# Fitting a minibinder to a carboxymuconolactone decarboxylase family protein

A phenylalanine on one of the target's helices offers a flat, nonpolar face in a site that also holds arginines, prolines and both ends of the chain. The target is a carboxymuconolactone decarboxylase family protein from Amycolatopsis, and the binder is an 89-residue miniprotein. All structures here, and the direction of every change in binding, come from computation and have not been checked by measurement.

Target sequence: MSQRISLNRRAPGLLKQLIELNNSIKKVAAEAGLDQRLLELLKIRTSQLNGCAFCLDMHVREAMESGETHKRIYLLSAWRDANVYTDQERSALALADAMTRLSETQDVADEVYEEALAHLTEDQYTAVGWAVTVMNAFNRLNVTSHTPVPE

Starting binder: VDDYIYLESYDLKFMYFLVMFFGRDVTVEPLKDDKGKIYYRARIKLKFAKDLKTFFKNFGDMFDNYDDILKYFASEFKLNKELLKYLLQ

The predicted pose of the binder on its target:
Amino acid sequence: MSQRISLNRRAPGLLKQLIELNNSIKKVAAEAGLDQRLLELLKIRTSQLNGCAFCLDMHVREAMESGETHKRIYLLSAWRDANVYTDQERSALALADAMTRLSETQDVADEVYEEALAHLTEDQYTAVGWAVTVMNAFNRLNVTSHTPVPE
Amino acid sequence: VDDYIYLESYDLKFMYFLVMFFGRDVTVEPLKDDKGKIYYRARIKLKFAKDLKTFFKNFGDMFDNYDDILKYFASEFKLNKELLKYLLQ
């Protein structure tokens, strides 16, 4: 992979603000009663969809440190067919998929929205939406900058 | 060798932040301590010391025991204390 100008290194103050926003979202999610484990699944899934190897490596390892299982991680690419996720997790994964594929579909279908609110409170739904939005931002920064996977 | 700064930490998040910031200008390797616990060693060329100061200025307060993370190997010079003071203030 070619070396590129790093968007992160060129603007450390902007990266700091994005990290601080992510930390605020984590707090909003906790206050809404949303499981940290679910947030990590959404970060992993979003990173799979955007092809961000750096983000995928980081968030899989963080999920494992927080008690996530190998099985739930390696089945995540096929989550629609897997029976290892709760209805709440499945509804949040569907929302993350839809939000991440916006350039392809130009829509988040009403069914996806309605299913999310069937299993998430409005506060939890809000936290999920913001977490997926910010994860997409990190994916863009790292993929564009060719951020390497650490050994 | 006097060309490199070495940082060691058990904090994997710290190492990911270094890689996210430095890209290919940092190398991170996993190591095992005497008890078999994994820790990490980051290597950064000395010419990037100013960038490392910028990194700590922006992100240093995000890590527990950040003053204990800094470790530096100099094969020819005893600059650990001076370099650490420069990087921290």
């Amino acid at each position: 992979m070619s070396q590129r100008i790093s968007l992160n290194r060129r603007a450390p103050g902007l990266l700091k603000q994005l990290i601080e926003l992510n930390n605020s979202i984590k707090k909003v999610a906790a206050e809404a009663g949303l499981d940290q484990r679910l947030l990590e699944l959404l970060k992993i899934r979003t990173s799979q969809l955007n092809g961000c190897a750096f983000c995928l490596d980081m968030h899989v390892r963080e999920a494992m440190e927080s008690g996530e299982t190998h099985k739930r991680i390696y089945l995540l690419s096929a989550w629609r067919d897997a029976n290892v996720y709760t209805d709440q997790e499945r509804s949040a994964l569907a929302l993350a998929d839809a939000m991440t594929r916006l350039s392809e579909t130009q829509d988040v279908a009403d069914e996806v929205y309605e299913e999310a609110l069937a299993h998430l409170t409005e506060d939890q739904y809000t936290a999920v939406g913001w977490a997926v939005t910010v994860m997409n931002a990190f994916n863009r920064l790292n993929v564009t900058s060719h951020t390497p996977v650490p050994e | 060798v006097d060309d490199y700064i070495y940082l060691e930490s058990y904090d994997l998040k710290f190492m990911y932040f270094l890689v996210m910031f430095f890209g290919r200008d940092v190398t991170v390797e996993p190591l095992k301590d005497d008890k078999g616990k994994i820790y990490y060693r980051a290597r950064i060329k000395l010419k990037f010391a100013k960038d490392l100061k910028t990194f700590f200025k922006n992100f240093g307060d995000m890590f527990d025991n950040y003053d204990d993370i800094l470790k530096y190997f100099a094969s020819e010079f005893k600059l650990n204390k001076e370099l650490l003071k420069y990087l921290l203030q």

Each trial makes its swaps on the best design so far, called the parent, and is compared with it.

## Trial 1: D25E/V28K

Variant D25E/V28K is predicted to lower affinity sharply. In the parent, the binder's loop residue D25 forms a salt bridge with target R9, while V28, on strand 2, grazes target P150 and E151. Glutamate keeps the charge but holds it farther out, and lysine replaces a compact hydrophobic group with a long, charged one. The variant cannot be placed reliably on the target, and either swap could be responsible. Both are dropped.

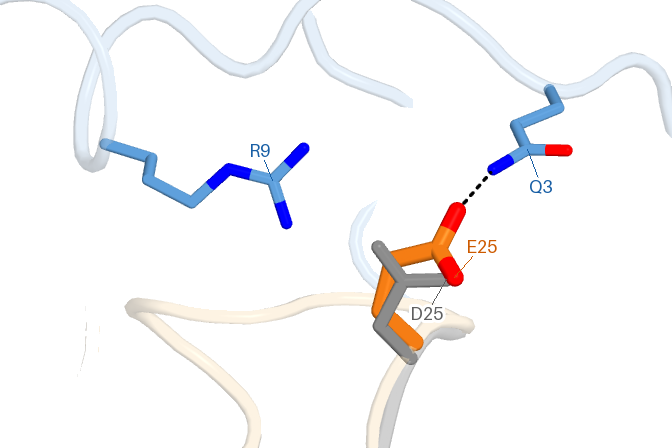
D25E beside target Q3 and R9, with the old side chain in gray, the new one in orange and target residues in blue. Only one of the repeated predictions is pictured each time, with dashes for its possible hydrogen bonds; the text follows the consensus of the predictions, so the two can differ.

## Trial 2: K50E/E76Q

Where K50E/E76Q is made, predicted affinity is preserved. Binder position 50, on helix 2, and position 76, in a loop, make no lasting contact with the target before or after, which probably explains why their charges can change so freely. The parent stays.

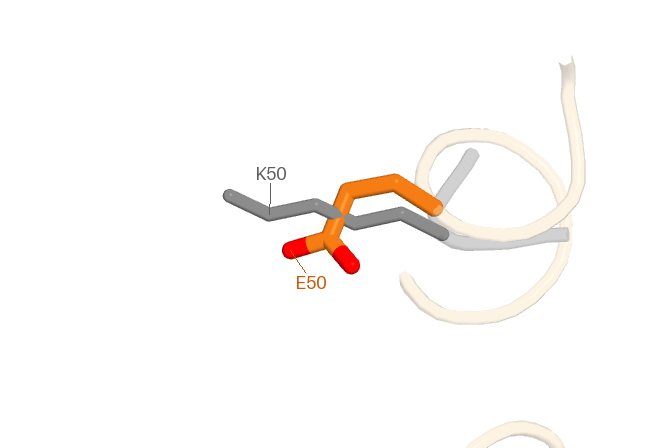
K50E, with no target residue near enough to draw.

## Trial 3: L12K/Y16G

Applied to the parent, L12K/Y16G strongly disfavors predicted binding. Both residues sit on the binder's helix 1. L12 rests against target R61, and Y16 lies among target F54, D57, M58, R61 and P150, hydrogen-bonding to the side chain and backbone of D57. Glycine removes that ring and tends to loosen a helix, while lysine brings a positive charge toward an arginine. Either could explain why no dependable binding mode emerges, and neither is kept.

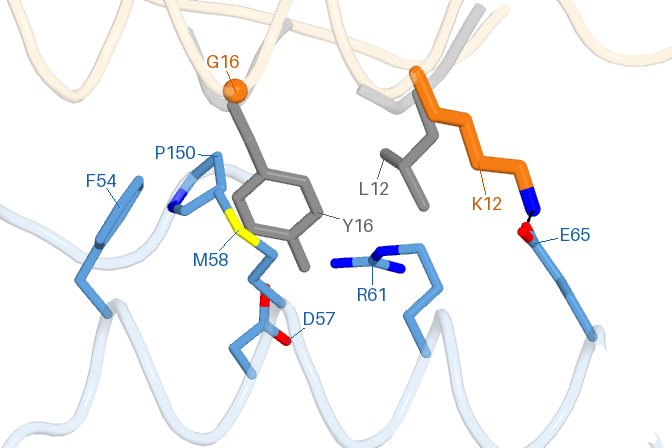
Y16G and L12K with target F54, D57, M58, R61, E65 and P150.

## Trial 4: Y16H/M20A

The expected effect of Y16H/M20A is much weaker binding. Binder M20, one helical turn from Y16, lies against target L15 and F54, and its backbone hydrogen-bonds to target N8. Alanine cannot fill the same space, and histidine is shorter and more polar than tyrosine. The variant's placement is uncertain, plausibly because both side chains retreat from the surface around target F54. The parent stands.

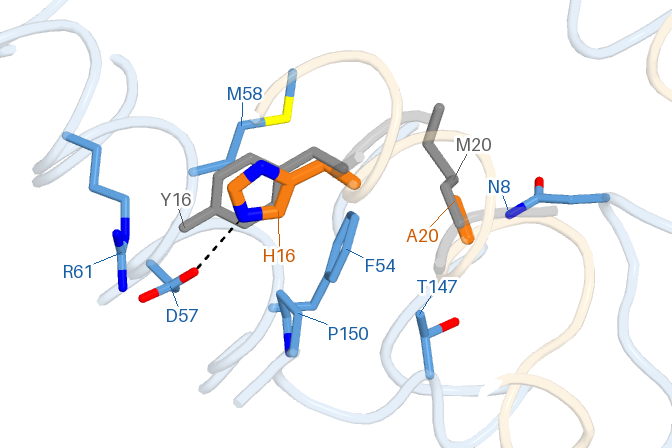
Y16H and M20A with target N8, F54, D57, M58, R61, T147 and P150.

## Trial 5: D51I/N58D

As a result of D51I/N58D, computed affinity decreases steeply. On the binder's helix 2, D51 forms a salt bridge with target R9, and N58 leans on target P12 while its backbone hydrogen-bonds to target K16. Isoleucine cannot pair with arginine, and aspartate puts a charge beside the nonpolar proline ring. Both are possible costs, but no trustworthy complex is found in which to examine them. The pair is discarded.

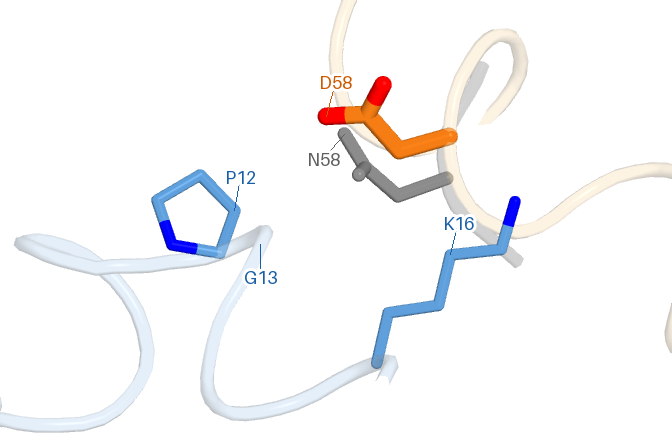
N58D near target P12, G13 and K16.

## Trial 6: F22V/F59W

Variant F22V/F59W is modelled as strongly affinity-lowering. Binder F22, on helix 1, hydrogen-bonds to target R9 through its backbone, and F59, on helix 2, nestles against target P12, L15, K16 and I19. Tryptophan may be too bulky for that spot, or the β-branched valine may unsettle helix 1. The variant finds no convincing orientation, and both phenylalanines stay.

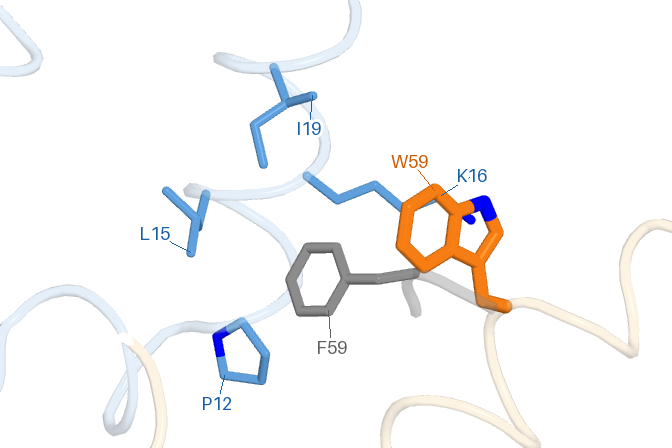
F59W with target P12, L15, K16 and I19, the variant laid onto the earlier design's pose.

## Trial 7: D25A

Where D25A is made, the binder's predicted affinity slips. Alanine only brushes target R9, so the salt bridge from position 25 is gone, and the one from binder D51 disappears with it. This lone swap suggests that D25 helps hold the arginine where both aspartates can reach it. The failure of the longer glutamate in trial 1 hints that geometry matters too, although V28K clouds that comparison. D25 is retained.

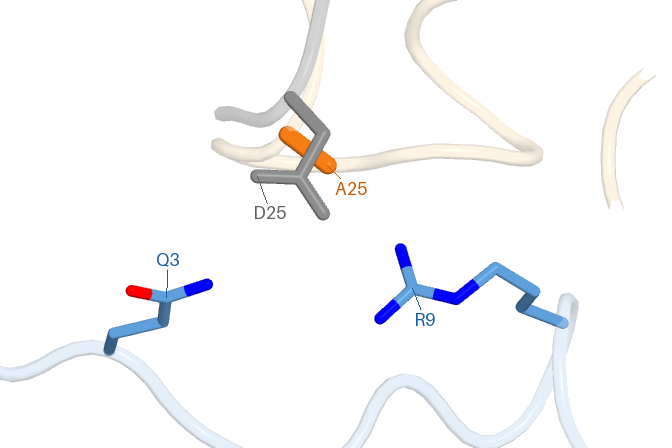
D25A beside target Q3 and R9.

## Trial 8: F17L

Applied to the parent, F17L favors binding in the prediction. The phenylalanine, on the binder's helix 1, presses on target I19, whereas leucine only skims target L15 and I19. Elsewhere, binder M20 now reaches target N142 and binder D61 forms a salt bridge with target K16, while binder T54 leaves target P12 and binder F59 leaves target I19. Since position 17 itself touches the target more lightly, the gain seems indirect: a smaller side chain may let the two helices settle better. This variant becomes the parent.

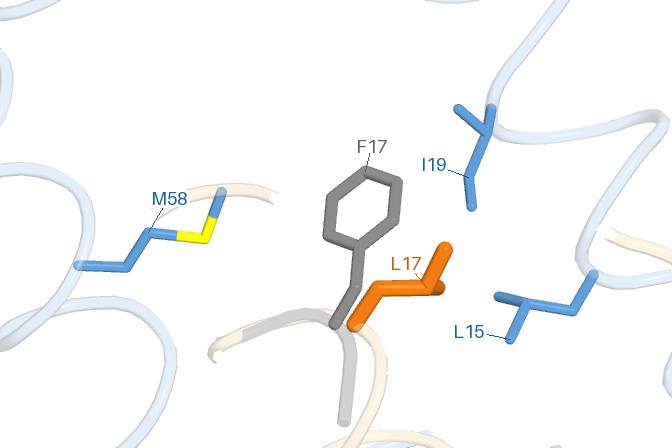
F17L with target L15, I19 and M58.

## Trial 9: V19T/M20L

The likely effect of V19T/M20L, as computed, is that binding gets far weaker. At binder position 19, threonine keeps valine's contacts with target F54, P148 and P150. At position 20, leucine still meets target L15 and F54 and keeps the backbone bond to N8, but now lies against N8 and no longer reaches N142. A branched side chain may fit less well than flexible methionine, or the new hydroxyl may be unwelcome, though such small contact changes hardly explain so large a drop. Neither swap is kept.

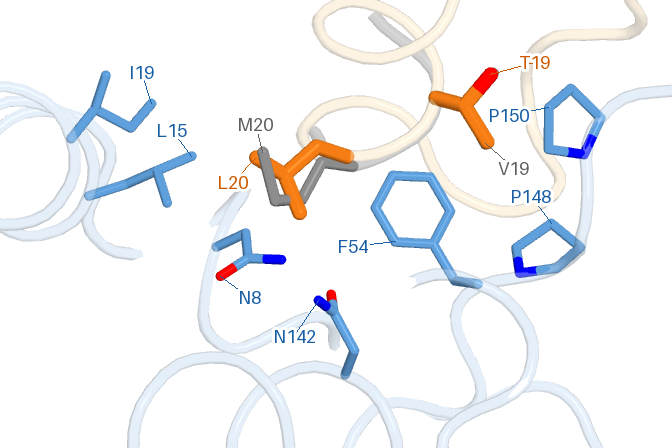
M20L and V19T with target N8, L15, I19, F54, N142, P148 and P150.

## Trial 10: R24Q/Y40R

As a result of R24Q/Y40R, predicted affinity increases. In the binder's loop, Q24 keeps the arginine's contacts with target Q3 and P148 and adds a hydrogen bond to the backbone of target S2, a natural partner for an amide. On strand 3, Y40 scarcely meets target R61, and R40 brings a like charge near it, ordinarily a penalty.

Binder V28 and P30 also settle against target P150 and E151, respectively, while binder F22 loses its backbone bond to target R9. A closer hold on both ends of the target chain may outweigh the costs, but neither swap can be credited alone. Both are carried forward.

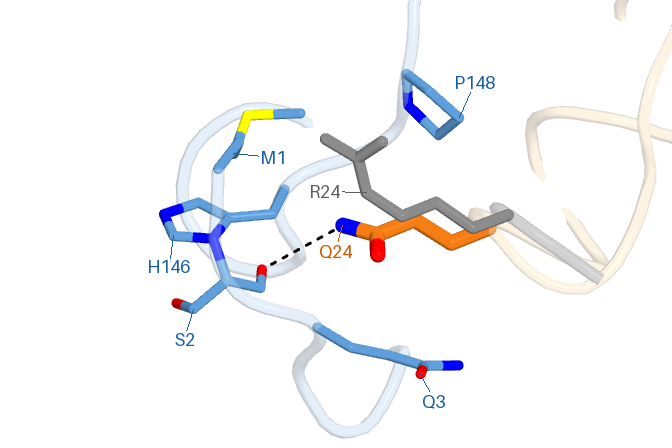
R24Q with target M1, S2, Q3, H146 and P148.

## Trial 11: L12M/L79T

Variant L12M/L79T is predicted to enhance affinity. Binder M12 lies against target R61 as leucine did, and position 79, on helix 4, stays clear of the target. Elsewhere, the backbone of binder F21 gains a hydrogen bond to target S6, binder R40 gains one to the backbone of target E151, and binder K13 is no longer near the like charge of target K26. These shifts suggest a slightly better seating, though the contacts do not show which swap causes it. The pair joins the parent.

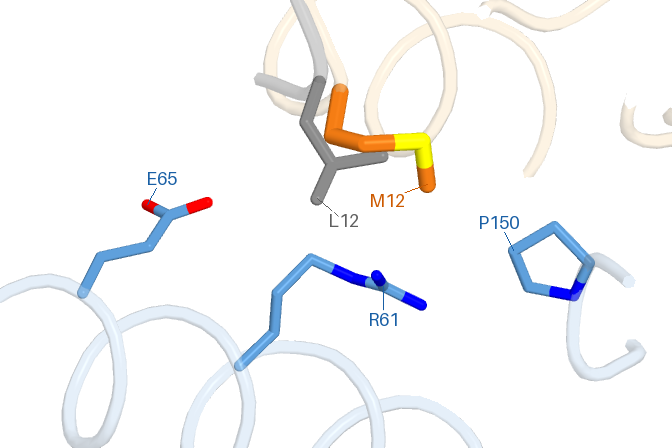
L12M with target R61, E65 and P150.

## Trial 12: Y16V/M20Q

Where Y16V/M20Q is made, modelled affinity slips. Valine at binder position 16 still touches target F54 and M58, but loses target D57, R61 and P150, along with the tyrosine's hydrogen bonds to D57 and R61. Glutamine at position 20 keeps the backbone bond to target N8 but sets a polar amide against L15 and F54 and misses N142. As in trials 3 and 4, a smaller residue at 16 accompanies a loss, again with a second swap present. The parent is unchanged.

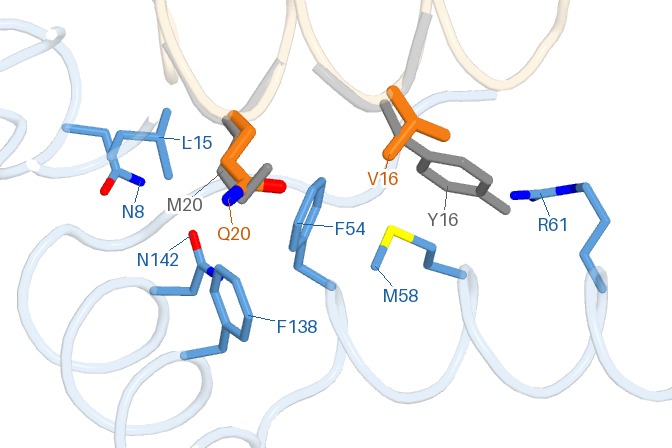
M20Q and Y16V with target N8, L15, F54, M58, R61, F138 and N142.

## Trial 13: M20L/M62E

Applied to the parent, M20L/M62E is expected to disfavor binding. Binder L20 again falls short of target N142. On helix 2, binder M62 covers target K16 and I19, but glutamate makes no lasting contact, even with a lysine nearby, which suggests that this spot suits a nonpolar chain. The backbone bonds from binder F21 to target S6 and from binder N58 to target K16 also go, and binder F59 trades target P12 for I19. Both methionines stay.

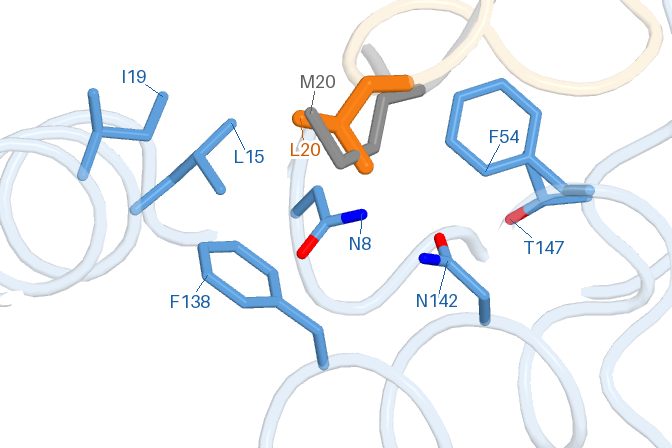
M20L with target N8, L15, I19, F54, F138, N142 and T147.

## Trial 14: E29V

The predicted effect of E29V is that binding gets neither stronger nor weaker. Binder E29, on strand 2, has no steady partner on the target, and valine merely brushes target E151, apparently too lightly to matter. The swap is not adopted.

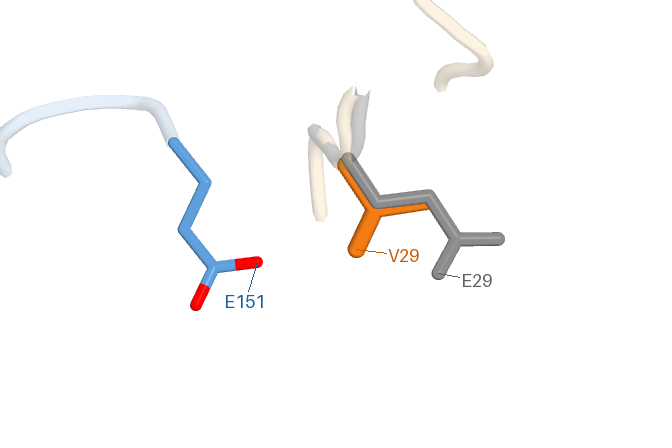
E29V beside target E151.

## Trial 15: V19T

With V19T alone, computed affinity holds. Threonine, nearly the same shape as valine, stays against target F54 and P148 but lets go of P150, while binder F22 comes to rest on target R9. This tolerance points to M20L as the likelier source of the loss in trial 9, although the parent has changed since then. V19 remains.

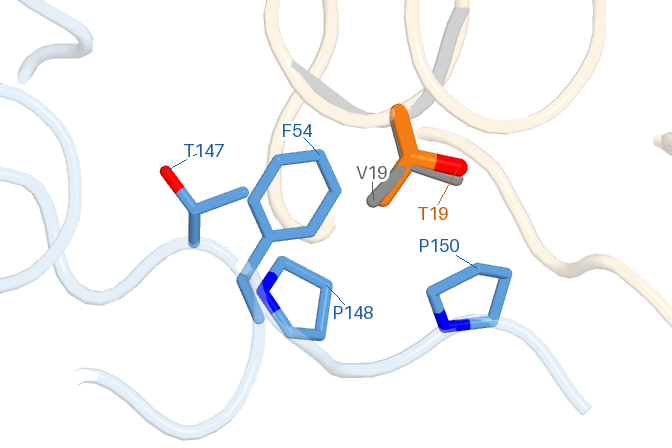
V19T with target F54, T147, P148 and P150.

## Trial 16: L7V

Variant L7V is predicted to preserve affinity. Binder position 7, on strand 1, does not engage the target with either side chain, and valine is a conservative replacement that suits a strand. The parent is kept.

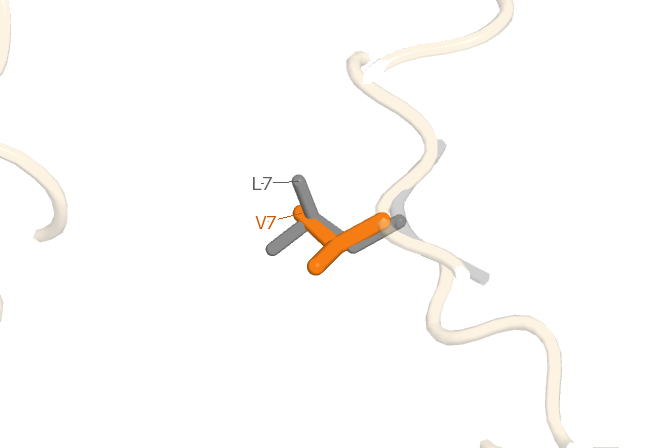
L7V, with no target residue close enough to show.

## Trial 17: A74S

Where A74S is made, expected affinity is preserved. Binder position 74, on helix 3, has no stable target contact as alanine or serine, so the added hydroxyl presumably has little to influence. The parent stays.

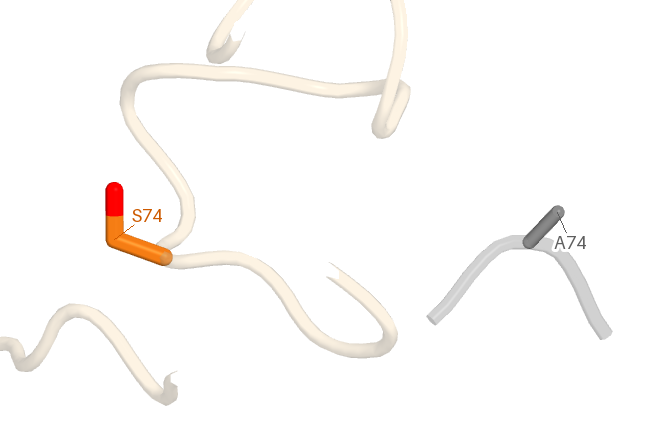
A74S, with the old binder laid onto the new pose and no target residue near enough to draw.

## The best design

The best design is the variant from trial 11, carrying L12M/F17L/R24Q/Y40R/L79T. It is predicted to bind far better than the starting binder, and its interface is modelled with confidence.

Final binder: VDDYIYLESYDMKFMYLLVMFFGQDVTVEPLKDDKGKIYRRARIKLKFAKDLKTFFKNFGDMFDNYDDILKYFASEFKTNKELLKYLLQ

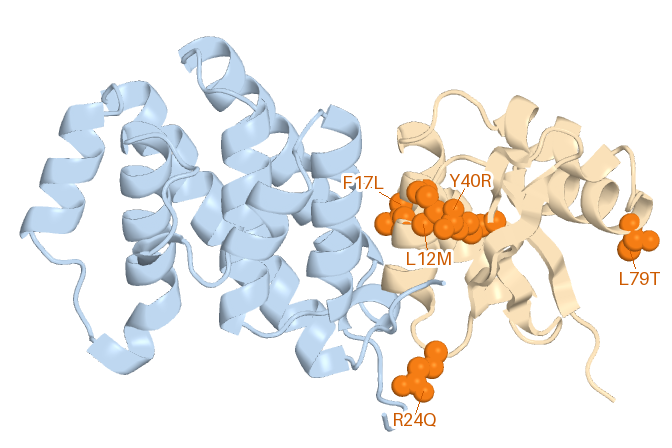
The whole final complex, with the target in pale blue, the binder in pale orange and the side chains that differ from the start as orange spheres.

## What this target wants from a binder

The predictions favor a binder whose helix 1 covers the surface around target F54. They favor tyrosine at binder position 16, able to fill space and hydrogen-bond to target D57 and R61, and methionine at 20, spanning target L15, F54 and N142. Every variant that replaces either fares worse, though always with two swaps present. Position 19 accepts a small β-branched residue, and leucine outperforms phenylalanine at 17.

Around this center, the predictions favor aspartates at binder positions 25 and 51 for target R9, with the most direct evidence at 25. The best design also pairs binder D61 with target K16, and covers the target helix from P12 to I19 with binder N58, F59 and M62. Binder Q24 hydrogen-bonds to the start of the target chain, while V28, P30 and R40 hold its end. Q24 and R40 are supported only as a pair, as are M12 and T79.

The changes to avoid, on these predictions, are removing the acids that face target R9, shrinking binder Y16 and replacing binder M20. Added charge at binder position 12, 28, 58 or 62 and extra bulk at 59 are suspect, though none is tested alone. The swaps tried at the peripheral binder positions 7, 29, 50, 74 and 76 leave predicted binding about where it was.